# Reshaping a minibinder against Kelch-like protein 10

The target was Kelch-like protein 10 from the spider Araneus ventricosus, possibly a single domain of it. The site spanned helices near both ends of its sequence, with neighboring strands and loops. The binder had 63 residues in three helices.

Target sequence: MFDTSIDMSLVFDMLVEICLPMTPIFQTRCQYAVVSLNGFIYVLGGVFDDFNEIGDIERFDPSTEEWELVSSMVPMSLSEAVAMNGYIYAIGHVKGESNPIMMVQVYDSASDMWSSVSAPKLFRPEITAVAFRGHLYLIGGDVFDSAPRSAEEYDPEKDVWIPMPDLPVAHLLPRAIVLKDVLIVYEENLVHRSCGGNIPPVYWDSENRTWHIIHESSPLRMIHMYRICTITEPNIIKGIVKQNRLESKRWVKSPFA

Starting binder: GKEELIKEAIELLDEIEKIDPDFSAQIAVIKHNLHNLSEEQLKFIIEILKILLEYMKEEKKRQ

Structure prediction before any mutation:
């Protein structure tokens, strides 16, 4: 008996991204993120004219079926956006004095206000992020490391970043999801790099603060790996979104537009 | 043609919304923008929606 699990919110947010290559109000915005919070859809980040980072935020209200501008964040190069505990956490980076630095901005929809919180300790611009049990987890994203294994945890109540052990195996294009109250990290590309076999998924044991490899014989591994790849097809969906966004800016004729 | 693909996508989205209305906001955004997609993109979206609907129906049976 197969027990199938799909992250429905992830799939629907990806479908929205495919359908909105340009945002409804700020039509020149590209490379944005989509986040669902409290029944609204938020579009944030991205660039204007390929060069200027956008701080403006668009929100869709399904009861009125209208888009509206809400309070802006400080413009930054957005890495990820995550809804957690009734807030939107936007993680990105800005140009520092000598080197770029990470920045985390938090949106409170009740007050319509953005604020800044403590930045992660490591500069990792290509992170994947997930909310798990009220904490924010950043996985991978070190573009200069050929075997990236880094992870960081954020406690919003204390406004601190907590060190995490390295992943037991390197993930080049990690994805992080929570299924049935288990935080899982898996490789987005199931096709292994030339130097090894399949990269196994791992799960986080928050009580012992350890990562565990999900072995091939585990029912959890078979269900998650096969169903996630078959139904969401993250490489296909993200590739289509990236191609549409690039071709909307660069190409007059596209097979998708 | 393209209009038939849009109609098919809307019908699938309506069925999904009946099963789980928690996705009504995403479904509304998708519906309003189907005309922005090429036929190839519409066919891709329809295949995803069919898979989701089948999954959701199976989940409802297990409950």
């Amino acid at each position: 008996m197969f027990d199938t699990s799909i992250d429905m919110s992830l799939v629907f947010d990806m479908l929205v991204e495919i359908c909105l290559p340009m945002t409804p109000i700020f039509q020149t915005r590209c490379q944005y993120a989509v986040v669902s919070l409290n029944g609204f859809i938020y579009v944030l980040g991205g660039v204007f004219d390929d060069f200027n980072e956008i701080g403006d935020i668009e929100r869709f209200d399904p009861s009125t079926e209208e888009w509206e501008l809400v309070s802006s964040m400080v413009p930054m190069s957005l890495s990820e956006a995550v809804a957690m505990n009734g807030y939107i956490y936007a993680i990105g980076h800005v140009k520092g004095e000598s080197n770029p630095i990470m920045m985390v901005q938090v949106y409170d929809s009740a007050s319509d206000m953005w604020s800044s919180v403590s930045a992660p300790k490591l500069f990792r611009p290509e992170i994947t992020a997930v909310a798990f049990r009220g904490h924010l987890y950043l996985i991978g994203g070190d573009v200069f490391d050929s075997a990236p294994r880094s992870a960081e945890e954020y406690d919003p109540e204390k406004d601190v970043w907590i060190p995490m052990p390295d992943l037991p195996v390197a993930h080049l294009l990690p994805r992080a999801i929570v299924l049935k109250d288990v935080l899982i990290v898996y490789e987005e590309n199931l096709v292994h790099r030339s130097c090894g076999g399949n990269i196994p998924p791992v799960y986080w044991d928050s009580e012992n603060r350890t990562w565990h490899i999900i072995h091939e014989s585990s029912p959890l591994r078979m269900i998650h790996m096969y169903r996630i790849c078959t139904i969401t097809e993250p490489n296909i969906i993200k590739g289509i979104v990236k191609q549409n966004r690039l071709e909307s800016k660069r190409w007059v004729k596209s097979p998708f537009a | 043609g393209k209009e038939e693909l849009i109609k098919e996508a809307i019908e699938l989205l309506d069925e999904i919304e009946k099963i789980d209305p928690d996705f009504s906001a995403q479904i509304a955004v998708i519906k309003h923008n189907l005309h922005n997609l090429s036929e190839e993109q519409l066919k891709f979206i329809i295949e995803i929606l069919k898979i989701l609907l089948e999954y959701m129906k199976e989940e409802k049976k297990r409950q």

All structures and binding effects here were predicted by computer, not measured in a laboratory. Each variant was compared with its parent, the best design so far, and its substitutions were kept only where stated.

## The hydrophobic patches under helices 2 and 3

Think of V to I at position 29 as a predicted downgrade to binding. The binder's valine had nestled among target V16, L20, I41, F60 and W67, but the variant could not be placed reliably. The contacts did not explain why one extra carbon mattered.

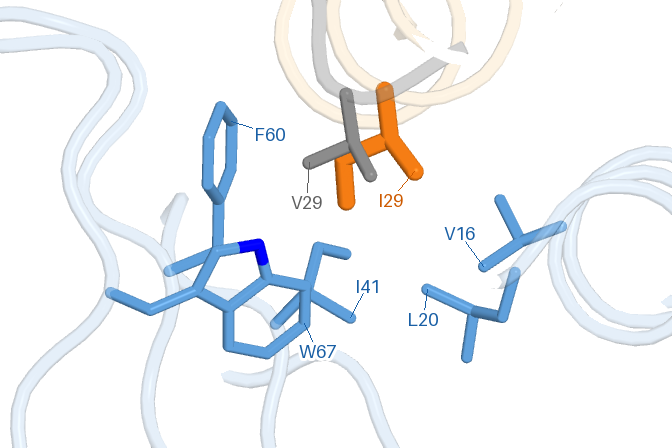
V to I at position 29 beside target V16, I41, F60 and W67, with the old side chain gray, the new orange and target residues blue. The close-ups each come from a single predicted structure, whose polar contacts are dashed; the text counts only contacts that most of the models share.

With L to I at positions 13 and 52 and L to A at 37, the target was predicted to be held about as tightly. The binder shifted, position 37 lost target C19, and position 52 gave up target I6 while keeping M8, V11 and F12. Position 13 made no lasting contact either way.

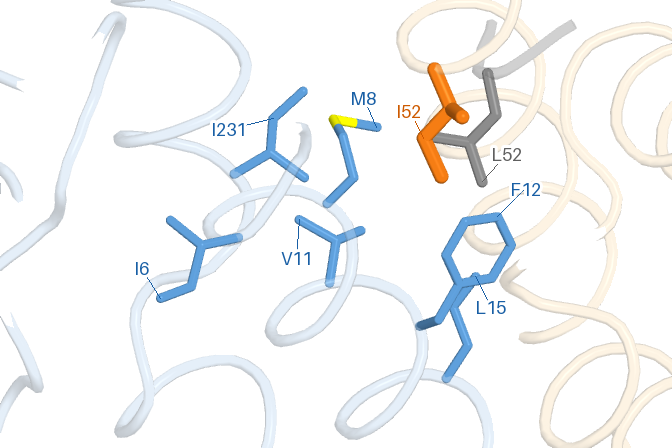
L to I at position 52, with target I6, M8, V11 and F12.

Compared with the parent, a variant carrying F to R at position 23, A to I at 25, F to L at 44 and E to L at 59 lost predicted affinity. No dependable pose emerged. The parent's two phenylalanines had covered hydrophobic target residues, F12 from position 23 and I237 and I240 from 44, but no single substitution could be blamed.

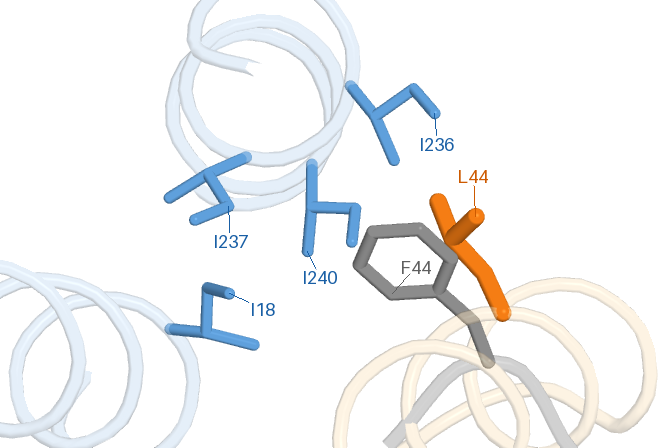
F to L at position 44, with target I237 and I240.

Following A to F at position 25, V to M at 29 and E to I at 40, predicted binding was reduced. The pose became uncertain. Position 40 had made no stable contact, whereas the alanine had rested on target I41 and P62, where a ring may not have fitted.

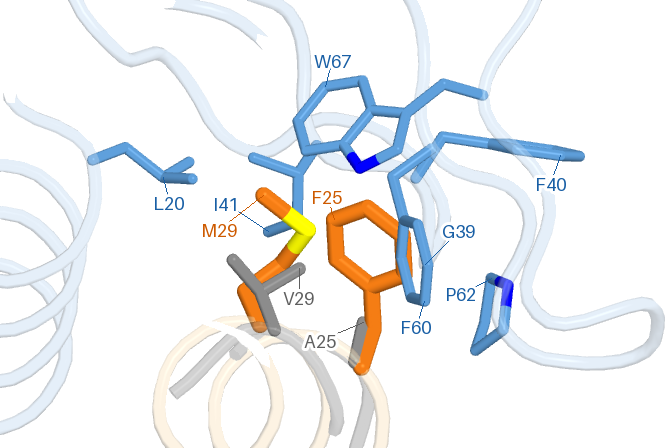
V to M at position 29 and A to F at 25, overlaid on the parent's pose near target I41, F60 and P62.

On its own, L to E at position 52 destabilized the modelled complex. The leucine had lain against target I6, M8, V11 and F12, and the variant found no reliable pose. Burying a carboxylate among such oily side chains was probably costly.

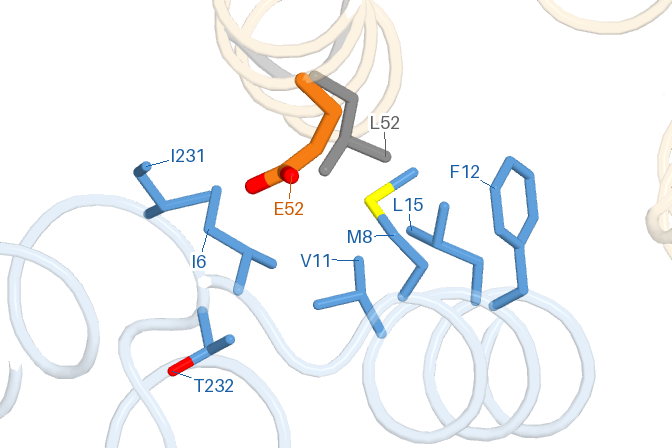
L to E at position 52, overlaid on the parent's pose near target M8, V11 and F12.

Together, A to G at position 25, Q to H at 26, V to I at 29 and L to A at 52 were predicted to make a better binder, which became the parent. In a shifted pose, position 26 traded a hydrogen bond with target S36 for one with D13, whose carboxylate is a good acceptor. Positions 25 and 52 now only grazed the target. Binder I29, unfavorable alone, met target V16, I41, F60 and W67, so its effect apparently depended on its neighbors.

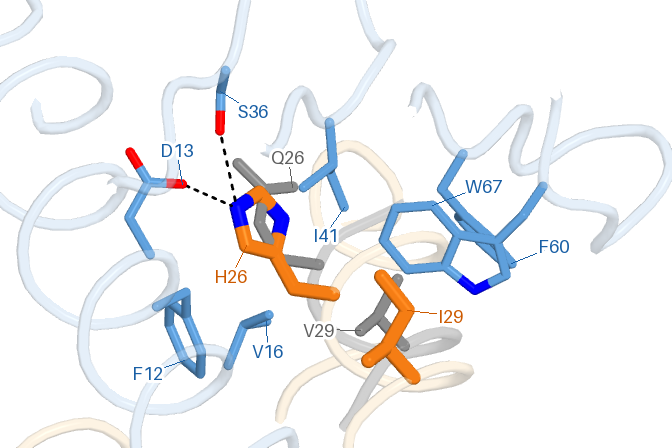
Q to H at position 26 and V to I at 29, with target D13, V16, S36 and F60.

Think of H to L at position 26, L to F at 37 and F to W at 44 as a major predicted downgrade. No trustworthy pose remained. Leucine could not reproduce the hydrogen bond to target D13, and the larger rings may have crowded target C19, I18 or I237.

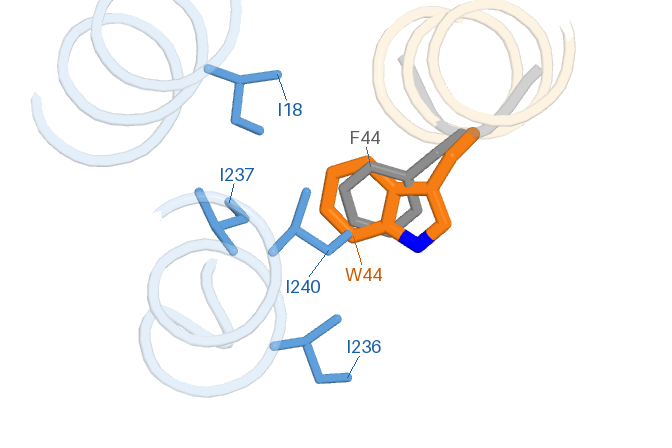
F to W at position 44, overlaid on the parent's pose near target I18 and I237.

With A to S at position 28, the target was expected to be held more tightly, and the substitution was kept. Both side chains leaned on target F60, so the contacts left the gain unexplained.

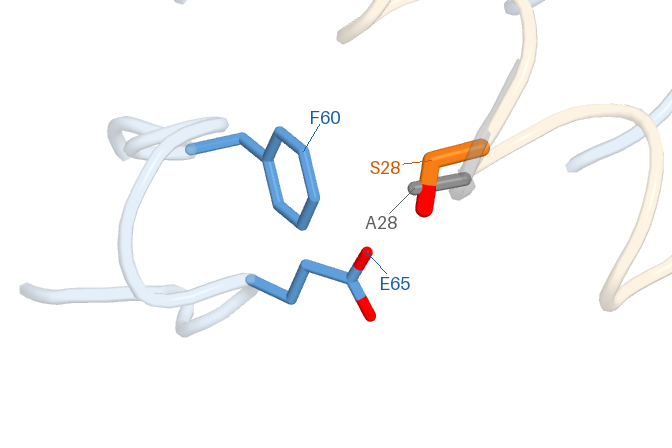
A to S at position 28, with target F60 and E65.

## Along helix 3

Relative to the parent, the variant with Q to M at position 41, I to K at 45, Y to F at 55 and R to Q at 62 showed a steep loss of predicted affinity. Its placement was unresolved. Lysine brought charge where isoleucine had met target L15, I18 and C19, one plausible cause. The binder's Y55 had also hydrogen-bonded to the backbone of target I6.

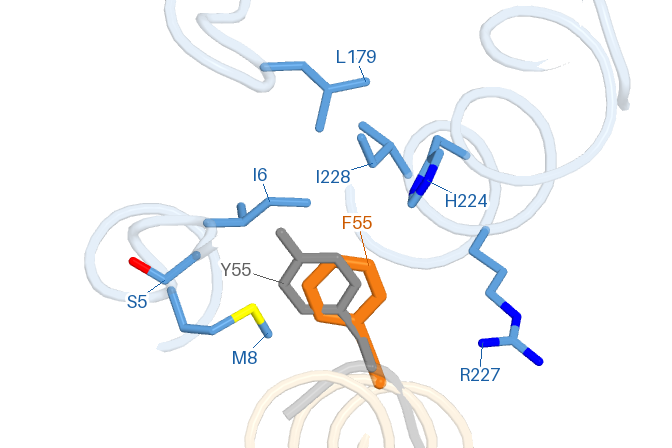
Y to F at position 55, with target I6 and M8.

After E to I at position 47 and E to D at both 54 and 58, computed binding was reduced. Position 54 lost its salt bridge to target R227, perhaps because aspartate is one carbon shorter. The new isoleucine only brushed target I231, and position 58 stayed unengaged.

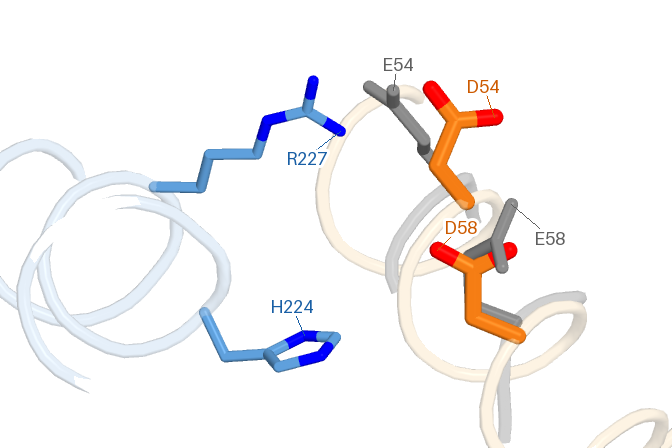
E to D at positions 54 and 58, with target H224 and R227.

## Helix 2 and its flanking loops

Combining G to A at position 25, S to V at 28, L to Q at 37 and Q to I at 41 greatly stabilized the modelled complex, and all four were carried forward. On the target, alanine settled against I41, F60 and P62, valine reached E65 as well as F60, and isoleucine rested on I240. Glutamine left target C19 to hydrogen-bond with N244 and touch W251. Closer packing and the new polar contact may have shared the credit.

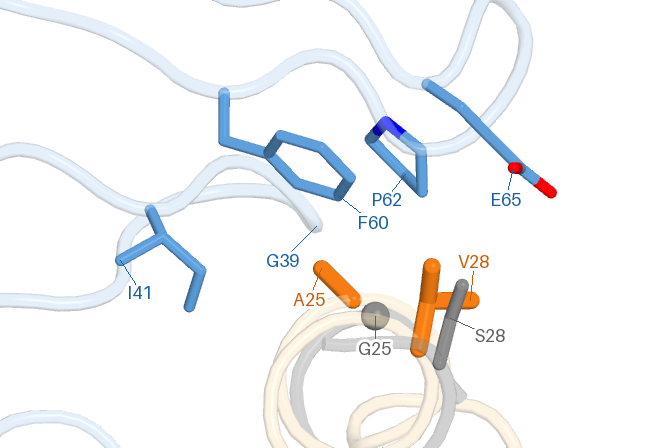
G to A at position 25 and S to V at 28, with target I41, F60, P62 and E65.

Against this parent, I to F at position 16, A to E at 25 and E to D at 54 were predicted to leave a far poorer binder. It had no credible pose. Glutamate put charge beside hydrophobic target I41 and F60, while the other substitutions risked the contact with target F12 and the salt bridge to R227.

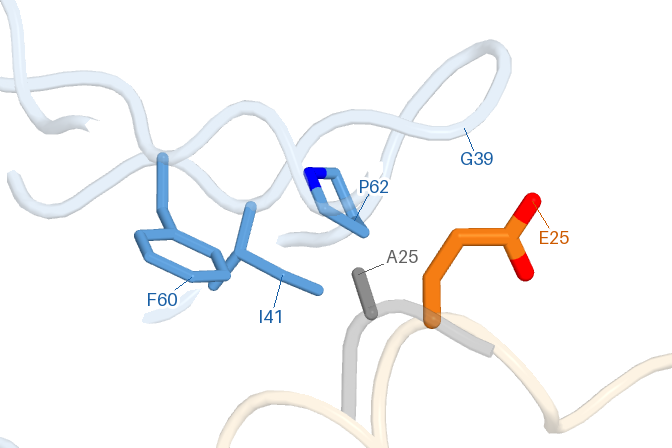
A to E at position 25, with target I41, F60 and P62.

Think of F to V at position 23, I to V at 48 and Y to Q at 55 as a predicted upgrade, which became the new parent. The smaller side chains retained target F12 from position 23, and L15 and I231 from 48. Position 55 left target I6, H224 and I228 to hydrogen-bond with S5 and touch M8. Binder Q37 also gained a hydrogen bond to the backbone of target C19, though no substitution was tested separately.

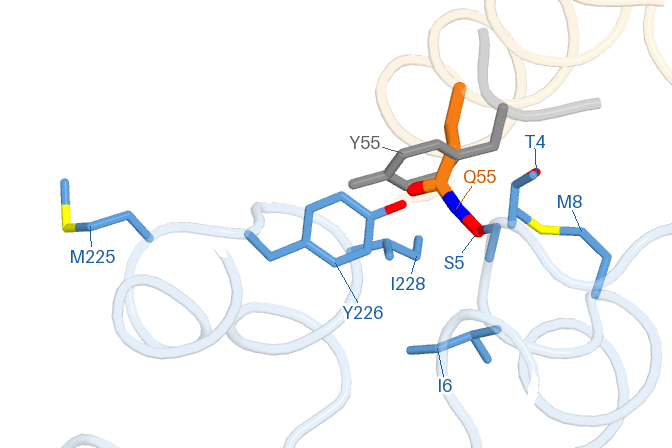
Y to Q at position 55, with target S5, M8 and I228.

With A to R at position 25 alone, the target was predicted to be held much more weakly. Alanine had fitted against target I41 and P62, but the arginine variant could not be positioned with confidence. That spot probably had little tolerance for bulk or charge.

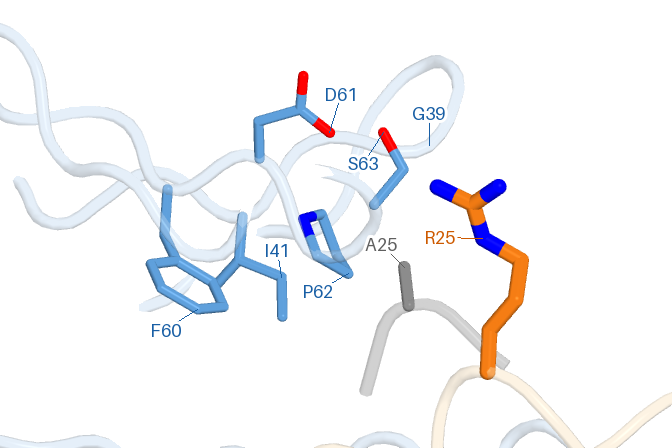
A to R at position 25, with target I41, F60 and P62.

Next to the parent, the variant carrying I to P at position 29, I to L at 30, N to A at 33 and E to W at 59 showed a large drop in predicted affinity. No convincing pose was found. Proline, lacking a backbone NH, may have distorted helix 2 where it covered target V16, F60 and W67. The hydrogen bond from binder E59 to target S5 was also at stake.

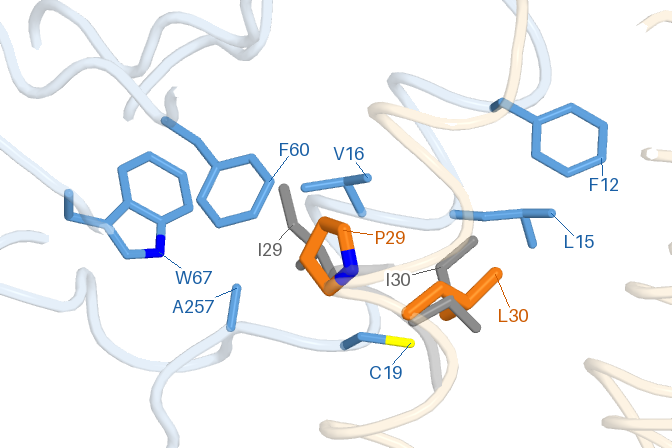
I to P at position 29 and I to L at 30, overlaid on the parent's pose near target L15, V16 and W67.

## Helix 3 and the target's C-terminal region

Following I to K at position 41, F to Q at 44, I to L at 45 and I to Y at 51, predicted binding fell sharply. The phenylalanine had touched target I18, I231, I236, I237 and I240, whereas polar glutamine merely skimmed I231, a likely contributor. As the binder shifted, position 41 lost target N244, position 45 met L15, and position 51 moved from R227, I228 and I231 to H224 and M225.

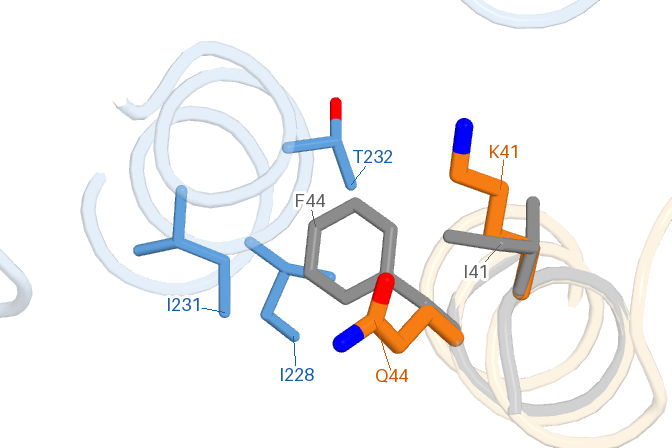
F to Q at position 44 and I to K at 41, with the parent overlaid on the variant's pose near target I228 and I231.

Changing Q to E at position 55 left the modelled complex about as stable. Contacts with target S5 and M8 gave way to hydrogen bonds with the backbone of R227 and I228, apparently an even trade.

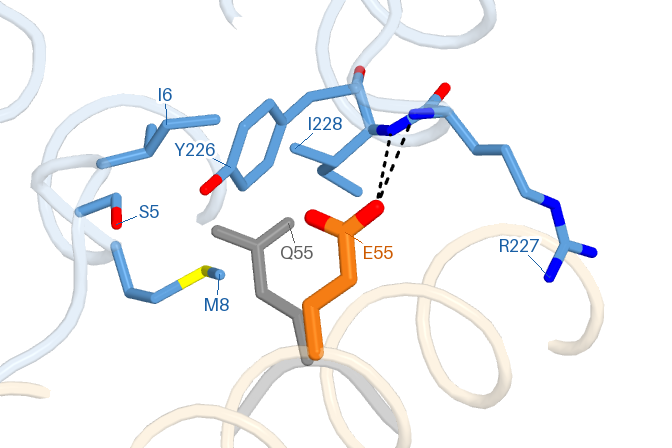
Q to E at position 55, with target S5, M8, R227 and I228.

The combination of A to V at position 25, S to Q at 38 and F to Y at 44 was predicted to give a much poorer binder. Tyrosine kept only target I237 from the isoleucine cluster, perhaps because its hydroxyl suited that surface badly. Valine touched more target residues than alanine had, adding G39 and F60, while position 38 lost a faint contact with target E247.

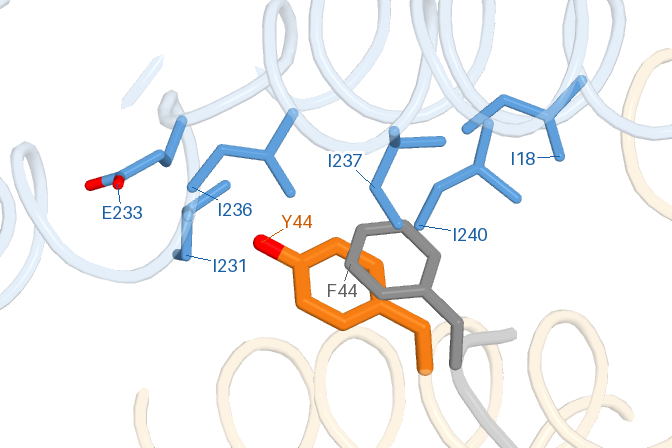
F to Y at position 44, with target I18, I231, I236, I237 and I240.

## What the target wants

The best design was the parent that had gained V23, V48 and Q55. It was predicted to bind far better than the starting design, with a confidently modelled interface.

Final binder: GKEELIKEAIELLDEIEKIDPDVSAHIVIIKHNLHNQSEEILKFIIEVLKIALEQMKEEKKRQ

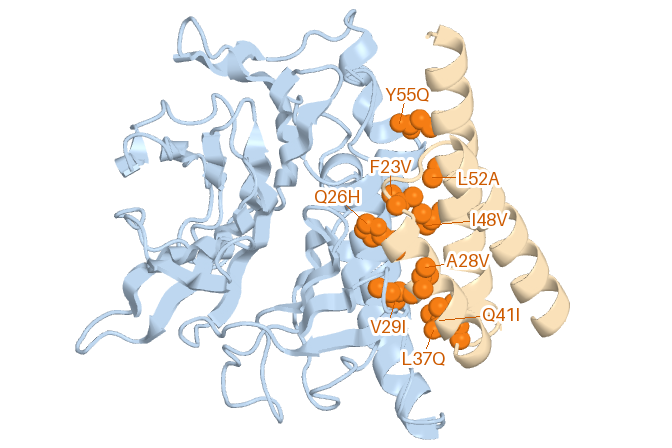
The final complex, with the target pale blue, the binder pale orange and side chains that differ from the start as orange spheres.

The predictions favored two hydrophobic anchors on the binder: I29 over target V16, L20, I41, F60 and W67, and F44 in the target's isoleucine cluster. Every variant replacing F44 fared worse, although each carried other substitutions. Binder V23, V28, I30, V48 and I51 supplied further nonpolar packing, while position 25 did best small and position 52 nonpolar, with alanine sufficient.

Around these, the favored design placed polar partners: binder H26 with target D13, Q37 with target N244 and the C19 backbone, and E54 with target R227. Position 55 accepted glutamine or glutamate. The clearest things to avoid, each tested alone, were arginine at 25 and glutamate at 52. Combined substitutions also cast doubt on proline at 29, lysine at 45 and aspartate at 54.